# Minibinder variants against ribosomal protein bS20

The target is the bacterial small ribosomal subunit protein bS20.

Target sequence: MAHSLSAQKRVRQNAKARLRNRARKSMVKTQVKRFEQMLASGDLNAAQEQLRLLTKKLDKVASTSTMHKNTASRMKSRLTRRLNALREKVS

Starting binder sequence: SDDDDKEVGIALIENLMIQMVVALIALKIIKRMRKKGASEKEIKKFQKKVLKILKKLMKTEKKLDKMLD

This is the structural model for those sequences.
């Protein structure tokens, strides 16, 4: 039984980890479905929504990492230019 | 350590960027296949290959994201 403060902290941390892992699994399933729909339809609106969601993930990772702010901003800018160029060619 | 977290963060950003590039290139290729008169069978076969690549990238993304916990 978890009677120590250290053991009680580990129980709470383990419950948080399980919730985060469940959320990750759900996100992956949604992301797969969206990619599948995007590829099947060729719909640029679906592609734009998927790219928005991936950009949001990228921004979150850049903000929570110990990576230098300028490095993350430069990588994001380079990706955005490449994605915009690809969108123009697809449309 | 901080250095390990930086490396995982960079790998995660790179993984997300690759997913976006793969998806957009695949849409360009599908558009050209349809313009050239490729059958729906050929297009579906290509779509399945692309989705397999994207699923593998997403599994790695999930693993990297978990390592940043």
């Amino acid at each position: 039984m978890a009677h120590s403060l250290s053991a009680q902290k580990r129980v709470r941390q383990n419950a948080k980890a399980r919730l985060r892992n469940r959320a990750r699994k759900s996100m992956v399933k949604t992301q797969v479905k969206r990619f599948e729909q995007m590829l099947a339809s060729g719909d640029l609106n679906a592609a734009q929504e998927q790219l928005r969601l991936l950009t949001k993930k990228l921004d979150k990772v850049a903000s929570t990492s110990t990576m230098h702010k300028n490095t993350a901003s430069r990588m994001k800018s380079r990706l955005t230019r490449r994605l915009n160029a690809l969108r123009e060619k697809v449309s | 350590s901080d250095d390990d977290d930086k490396e995982v963060g960079i790998a995660l950003i790179e993984n997300l960027m690759i997913q976006m590039v793969v998806a957009l290139i695949a849409l360009k290729i599908i558009k050209r296949m349809r313009k050239k008169g490729a059958s729906e069978k050929e297009i579906k076969k290509f779509q399945k290959k692309v989705l397999k690549i994207l699923k593998k990238l997403m599994k790695t993304e999930k693993k990297l994201d978990k390592m940043l916990d």

However plausible they look, the structures and binding effects described here are computed predictions, not measurements.

## The middle of the binder's first helix

The first variant combines p.Lys6His, p.Leu16Met and p.Met20Leu, all in helix 1. The starting design cannot be placed reliably on the target, so the old residues have no known partners. The triple change seems to hurt predicted binding. This variant cannot be placed either, leaving no contacts to explain the loss.

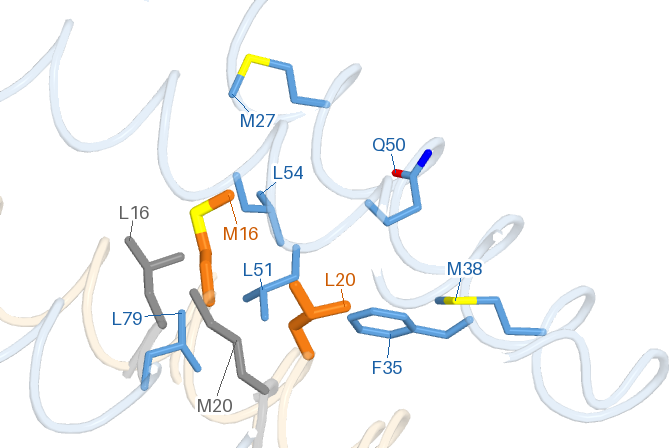
Binder replacements p.Met20Leu and p.Leu16Met, with old side chains in gray, new ones in orange, and target residues including Phe35, Leu51 and Leu54 in blue. In every panel, a dashed line is a polar contact in that particular model; the description keeps to bonds found in a majority of the models.

Also made from the starting design, p.Leu16Phe, p.Gln19Ile and p.Leu27Ile add an aromatic ring and two beta-branched side chains to helix 1. This mutant is expected to bind less avidly than the start. Its position on the target remains uncertain, and no single replacement can be blamed.

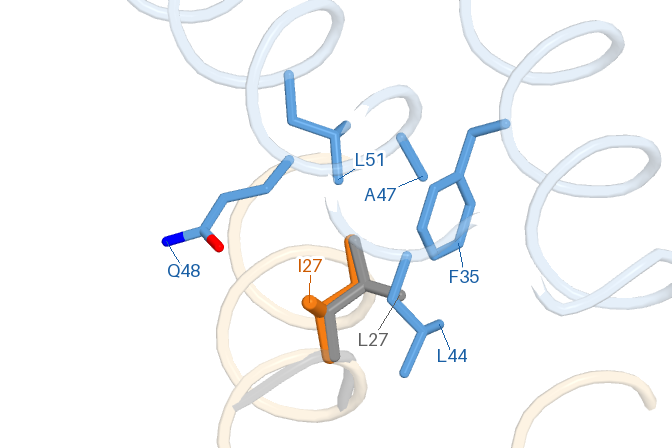
Binder p.Leu27Ile in an overlay, with target Phe35, Leu44, Ala47, Gln48 and Leu51.

The next variant pairs p.Leu16Phe with p.Ile10Leu and p.Leu24Asn, again at positions without assigned contacts. By prediction, these may render the binder less potent at binding than the starting design. No dependable binding mode emerges. Trading leucine for polar asparagine could cost hydrophobic surface, but the effects cannot be separated.

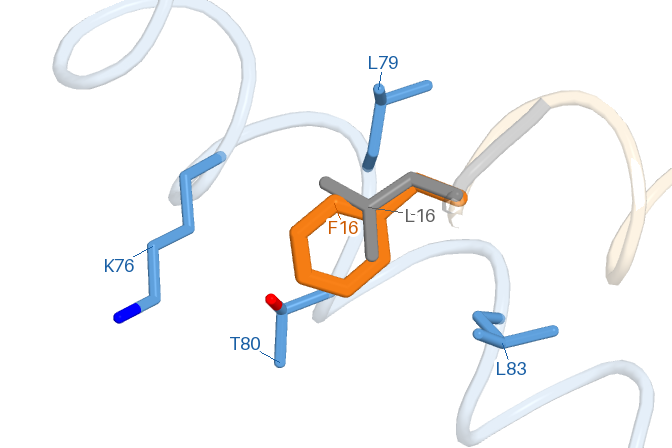
Binder p.Leu16Phe in an overlay, with target Lys76, Leu79, Thr80 and Leu83.

On its own, p.Ile25Thr puts a smaller, hydroxyl-bearing side chain into helix 1 of the starting design. The modelled interaction gains strength, making this the best design so far. The binder now has a defined position, in which Thr25 only grazes target Leu86. So light a contact hardly explains the gain; perhaps removing a hydrophobic group at the edge helps define which face of the helix meets the target. Thr25 is carried forward.

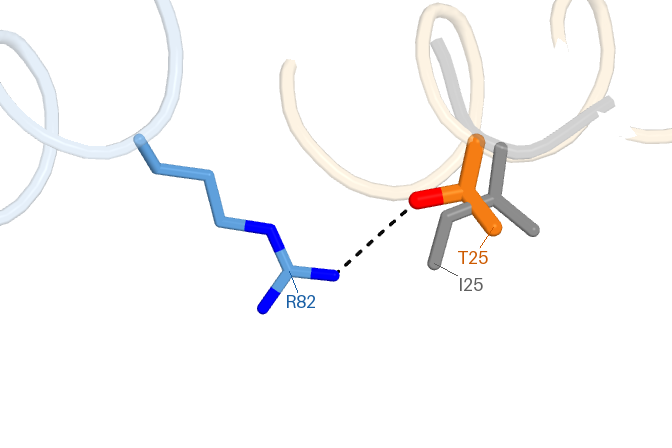
Binder p.Ile25Thr, shown with target Arg82.

## Both helices, around target Gln31 and Lys57

One variant brings together p.Asp5Arg, p.Met58Ile and p.Glu61Asn. Binder Asp5 brushes target Thr66, while in helix 2 Met58 rests on target Gln31, Val32 and Phe35, and Glu61 forms a salt bridge with target Lys57. Once these replacements are introduced, the computed interaction weakens greatly, and the binder loses its defined position. Asparagine cannot keep the charge pairing, and isoleucine lacks methionine's flexible reach, so either may contribute.

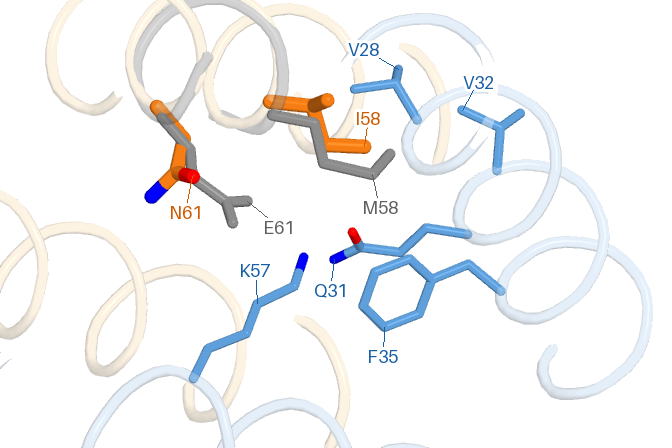
Binder p.Met58Ile and p.Glu61Asn in an overlay, with target Gln31, Val32, Phe35 and Lys57.

Next, p.Leu16Phe and p.Gln19Ile are made on the Thr25 design. Binder Leu16 lies against target Lys57 and Leu58, and Gln19 hydrogen-bonds to target Gln31 while touching target Leu54. The double change seems to hurt predicted binding badly, and leaves no trustworthy structure. The phenyl ring may be too bulky for the leucine's space, or the lost hydrogen bond may matter.

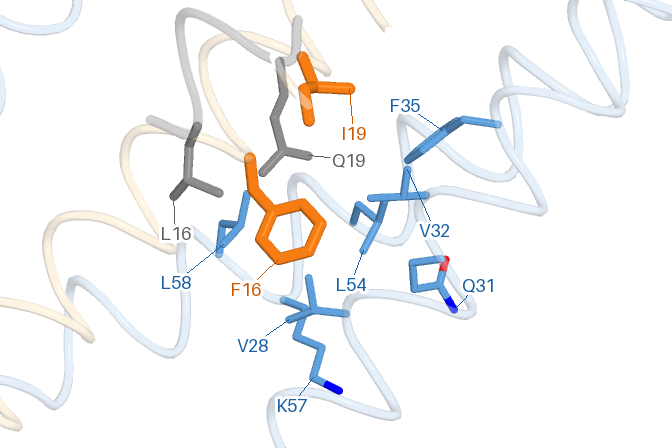
Binder p.Leu16Phe and p.Gln19Ile, with target Gln31, Phe35, Leu54, Lys57 and Leu58.

Another variant carries p.Gly9Phe, p.Gln19Tyr and p.Lys62Thr. Binder Gly9 just reaches target Val61 and Met67, Gln19 meets target Gln31 and Leu54, and Lys62 leans on target Arg24 and Val28. This mutant is predicted to bind less avidly than the best design so far. Its contacts cannot be assigned, though crowding by the new rings is plausible, particularly where glycine has no side chain at all.

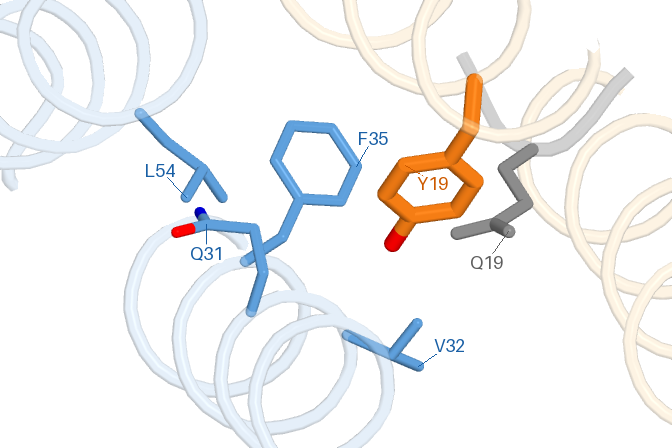
Binder p.Gln19Tyr, with target Gln31, Val32, Phe35 and Leu54.

## The ends and central face of helix 1

The replacements p.Lys6Glu and p.Lys28Ala change two lysines of the Thr25 design. Binder Lys6 skims target Thr66 and His68, and Lys28 sits against target Lys89, which is also positive. The modelled interaction gains greatly in strength. Glu6 now rests on target Thr66 and Met67, Ala28 lightly touches target Lys89 and Val90, and binder Lys31 reaches Val90 too, although binder Gln19 loses its hydrogen bond to target Gln31. Relief of charge repulsion and a closer fit at the target loop are both plausible reasons, but neither replacement is tested alone. Both join Thr25 in the best design so far.

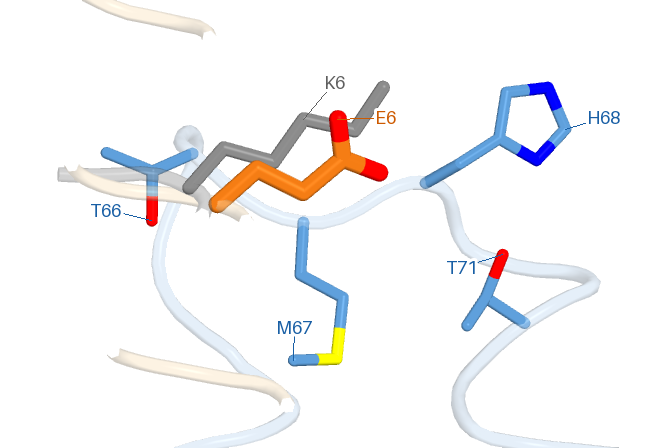
Binder p.Lys6Glu, with target Thr66, Met67, His68 and Thr71.

Between those sites lie p.Glu14Val, p.Leu16Ile and p.Met17Glu. Binder Glu14 contacts target Met75, Leu16 contacts target Lys57 and Leu58, and Met17 covers target Met75 and Leu79. The predicted interaction loses much of its strength, and the binder no longer settles in a clear position. Placing charged Glu17 against a hydrophobic patch is a likely cost, and valine and isoleucine also suit a helix less well than the residues they replace.

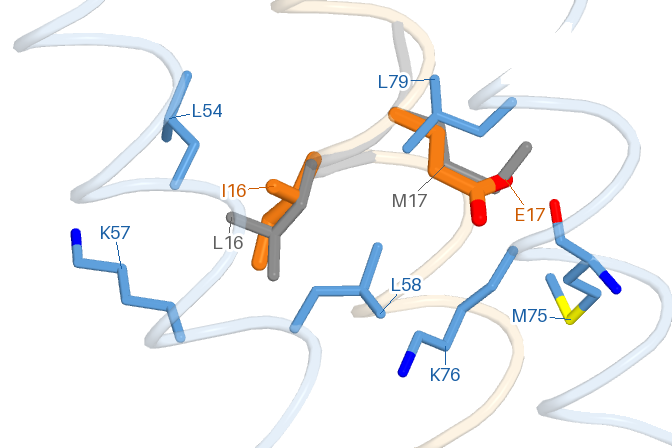
Binder p.Leu16Ile and p.Met17Glu in an overlay, with target Lys57, Leu58, Met75 and Leu79.

Now p.Gln19Ile is made alone, replacing a glutamine that touches target Leu54. Once it is introduced, the computed interaction persists essentially unaltered, and the best design so far keeps Gln19. Ile19 reaches target Phe35 as well as Leu54. However, binder Ala23 leaves target Met38, binder Lys66 leaves target Arg24, and binder Lys62 moves against like-charged target Lys25, so gains and losses may cancel. This result casts suspicion on Phe16 in the earlier pair, although the background differs.

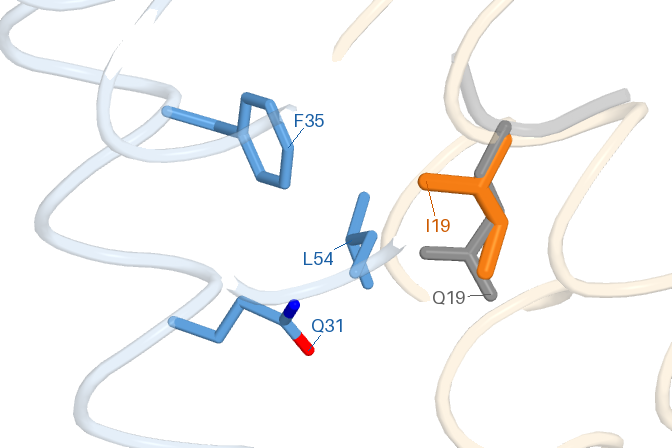
Binder p.Gln19Ile, with target Gln31, Phe35 and Leu54.

The following variant combines p.Glu6Tyr, p.Leu24Ile and p.Asp69Gln. Binder Glu6 lies on target Thr66 and Met67, Leu24 nestles among target Leu51, Leu83 and Leu86, and terminal Asp69 forms salt bridges with target Arg20 and Arg24. The change seems to hurt modelled binding severely, and the new contacts cannot be resolved. Neutral glutamine forfeits the salt bridges, and isoleucine may fit the leucine cluster poorly, but Tyr6 could share the blame.

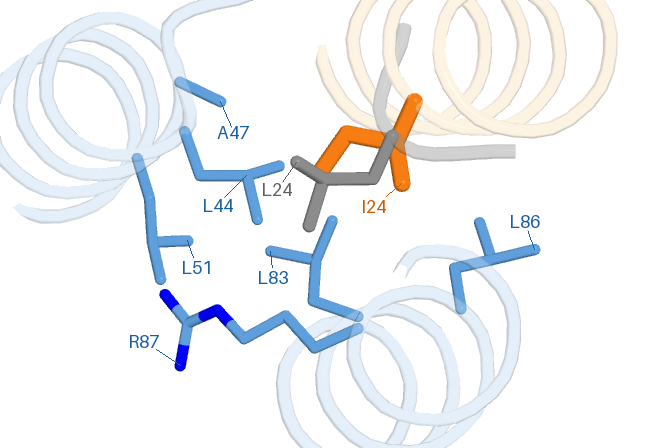
Binder p.Leu24Ile, with target residues including Leu51, Leu83 and Leu86.

The single replacement p.Leu27Met alters a residue that touches target Met38, Leu39, Gly42 and Val90. The mutant is expected to bind less avidly than the best design so far. Met27 exchanges target Leu39 for Ala47, while binder Ile30 picks up Leu39. Branched leucine probably fills this site better than the more flexible methionine, and Leu27 stays.

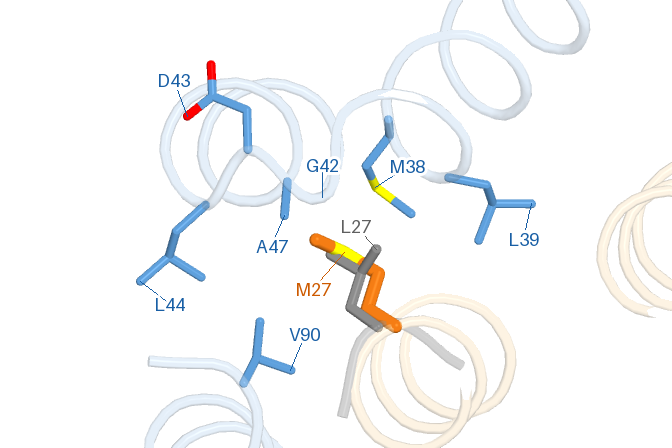
Binder p.Leu27Met, with target Met38, Leu39, Gly42, Ala47 and Val90.

## The target's basic patch and hydrophobic surfaces

Here p.Gln19Ile returns with p.Lys62Glu and p.Lys66Arg. Binder Gln19 touches target Leu54, and both lysines, near the end of helix 2, lie against target Arg24. By prediction, the three may render the binder more potent at binding, and all are carried forward. Ile19 contacts target Phe35 and Leu54, Glu62 rests on target Arg24 and Val28, and Arg66 only brushes target Asn21, Arg24 and Lys25. Binder Asp65 gains a salt bridge with target Lys57, and binder Asp2 settles against target Thr66.

Because Ile19 alone changes little, the gain probably involves one or both helix 2 replacements. A negative charge at position 62 should suit this basic patch, even though Glu62 forms no salt bridge itself.

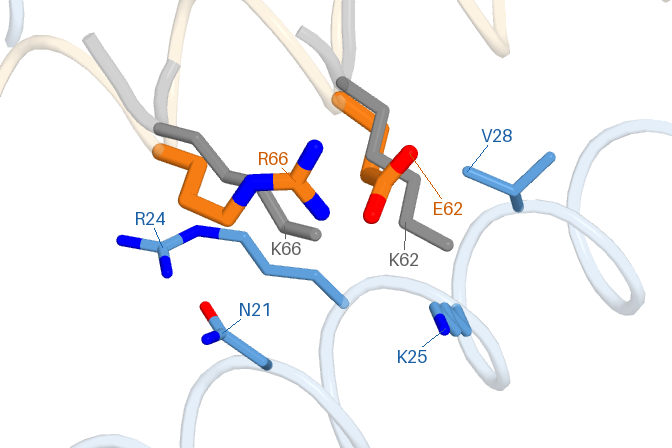
Binder p.Lys62Glu and p.Lys66Arg, with target Asn21, Arg24, Lys25 and Val28.

On that design, p.Met17Trp enlarges the residue covering target Met75 and Leu79. The computed interaction loses strength. Trp17 touches target Leu79 and Arg82 and hydrogen-bonds to the Leu79 backbone, but gives up Met75. Binder Met20, Leu27 and Ile30 gain contacts, whereas binder Asp2 and Glu6 lose their backbone hydrogen bonds with target Thr66. The large ring may shift the helix enough to loosen its N-terminal end.

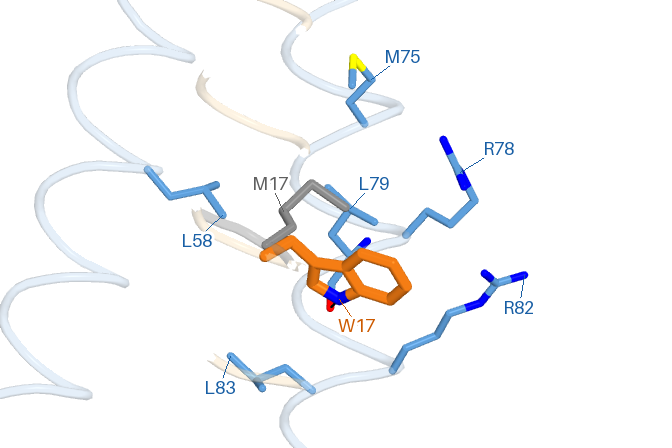
Binder p.Met17Trp, with target residues including Met75, Leu79 and Arg82.

The pair p.Leu24Val and p.Asp65Leu affects both helices. Binder Leu24 sits among target Leu51, Leu83 and Leu86, and Asp65 forms salt bridges with target Arg24 and Lys57. Once the pair is introduced, the predicted interaction weakens sharply. The binder sits differently, with Val24 against target Phe35, Ala47, Gln48 and Leu51, and Leu65 against target Lys25. A shorter hydrophobic anchor, lost charge pairing, or both may undermine the earlier arrangement.

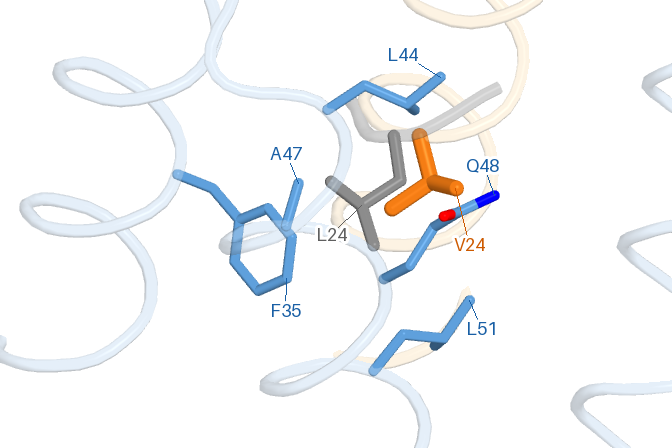
Binder p.Leu24Val in an overlay, with target Phe35, Leu44, Ala47, Gln48 and Leu51.

Another variant combines p.Gly9Ile, p.Met58Val and p.Arg66Lys. Binder Gly9 skims target Val61 and Met67, Met58 lies across target Gln31, Val32 and Phe35, and Arg66 grazes target Asn21, Arg24 and Lys25. The change seems to hurt predicted binding greatly, leaving the binder without a reliable placement. Isoleucine may crowd position 9, and valine may be too short at position 58, though neither is isolated.

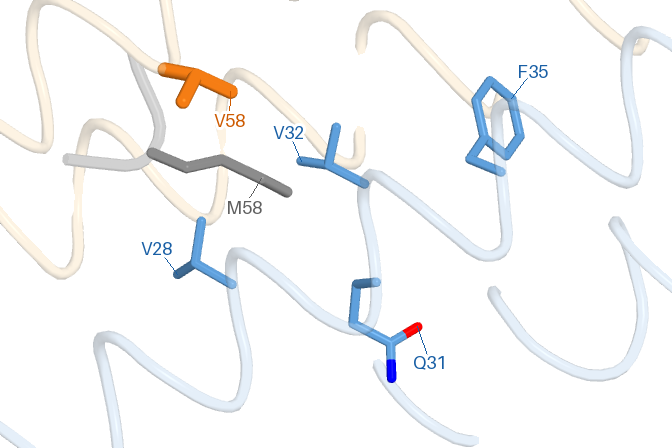
Binder p.Met58Val, with target Val28, Gln31, Val32 and Phe35.

## The whole interface

The best design overall carries p.Lys6Glu, p.Gln19Ile, p.Ile25Thr, p.Lys28Ala, p.Lys62Glu and p.Lys66Arg. It is predicted to bind far better than the start, with a confidently modelled interface.

Final sequence: SDDDDEEVGIALIENLMIIMVVALTALAIIKRMRKKGASEKEIKKFQKKVLKILKKLMKTEEKLDRMLD

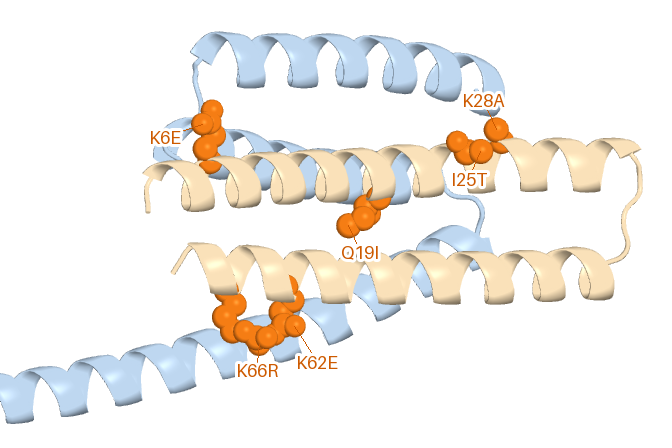
The final complex, with the target in pale blue, the binder in pale orange, and side chains that differ from the start as orange spheres.

The predictions favor a hydrophobic stripe along binder helix 1, formed by Ile13, Leu16, Met17, Met20, Leu24 and Leu27. It covers target residues including Leu51, Leu58, Met75, Leu79 and Leu83. Single replacements support methionine over tryptophan at 17 and leucine over methionine at 27, while position 19 accepts glutamine or isoleucine. From helix 2, binder Leu51, Leu54 and Met58 supply hydrophobic packing around target Phe35.

At the edges, the predictions favor acidic binder residues at 62, 65 and 69, facing the basic region of target Arg20, Arg24 and Lys57. They also favor threonine over isoleucine at 25, and Glu6 by the target's Thr66 loop together with a small, neutral residue at 28 near target Lys89.

On the less direct evidence of combined replacements, the predictions argue against bulk at binder position 9, an aromatic ring at 16, charge at 17, beta-branched side chains at 24 or 58, and removal of the acidic residues that pair with the target's arginines and Lys57.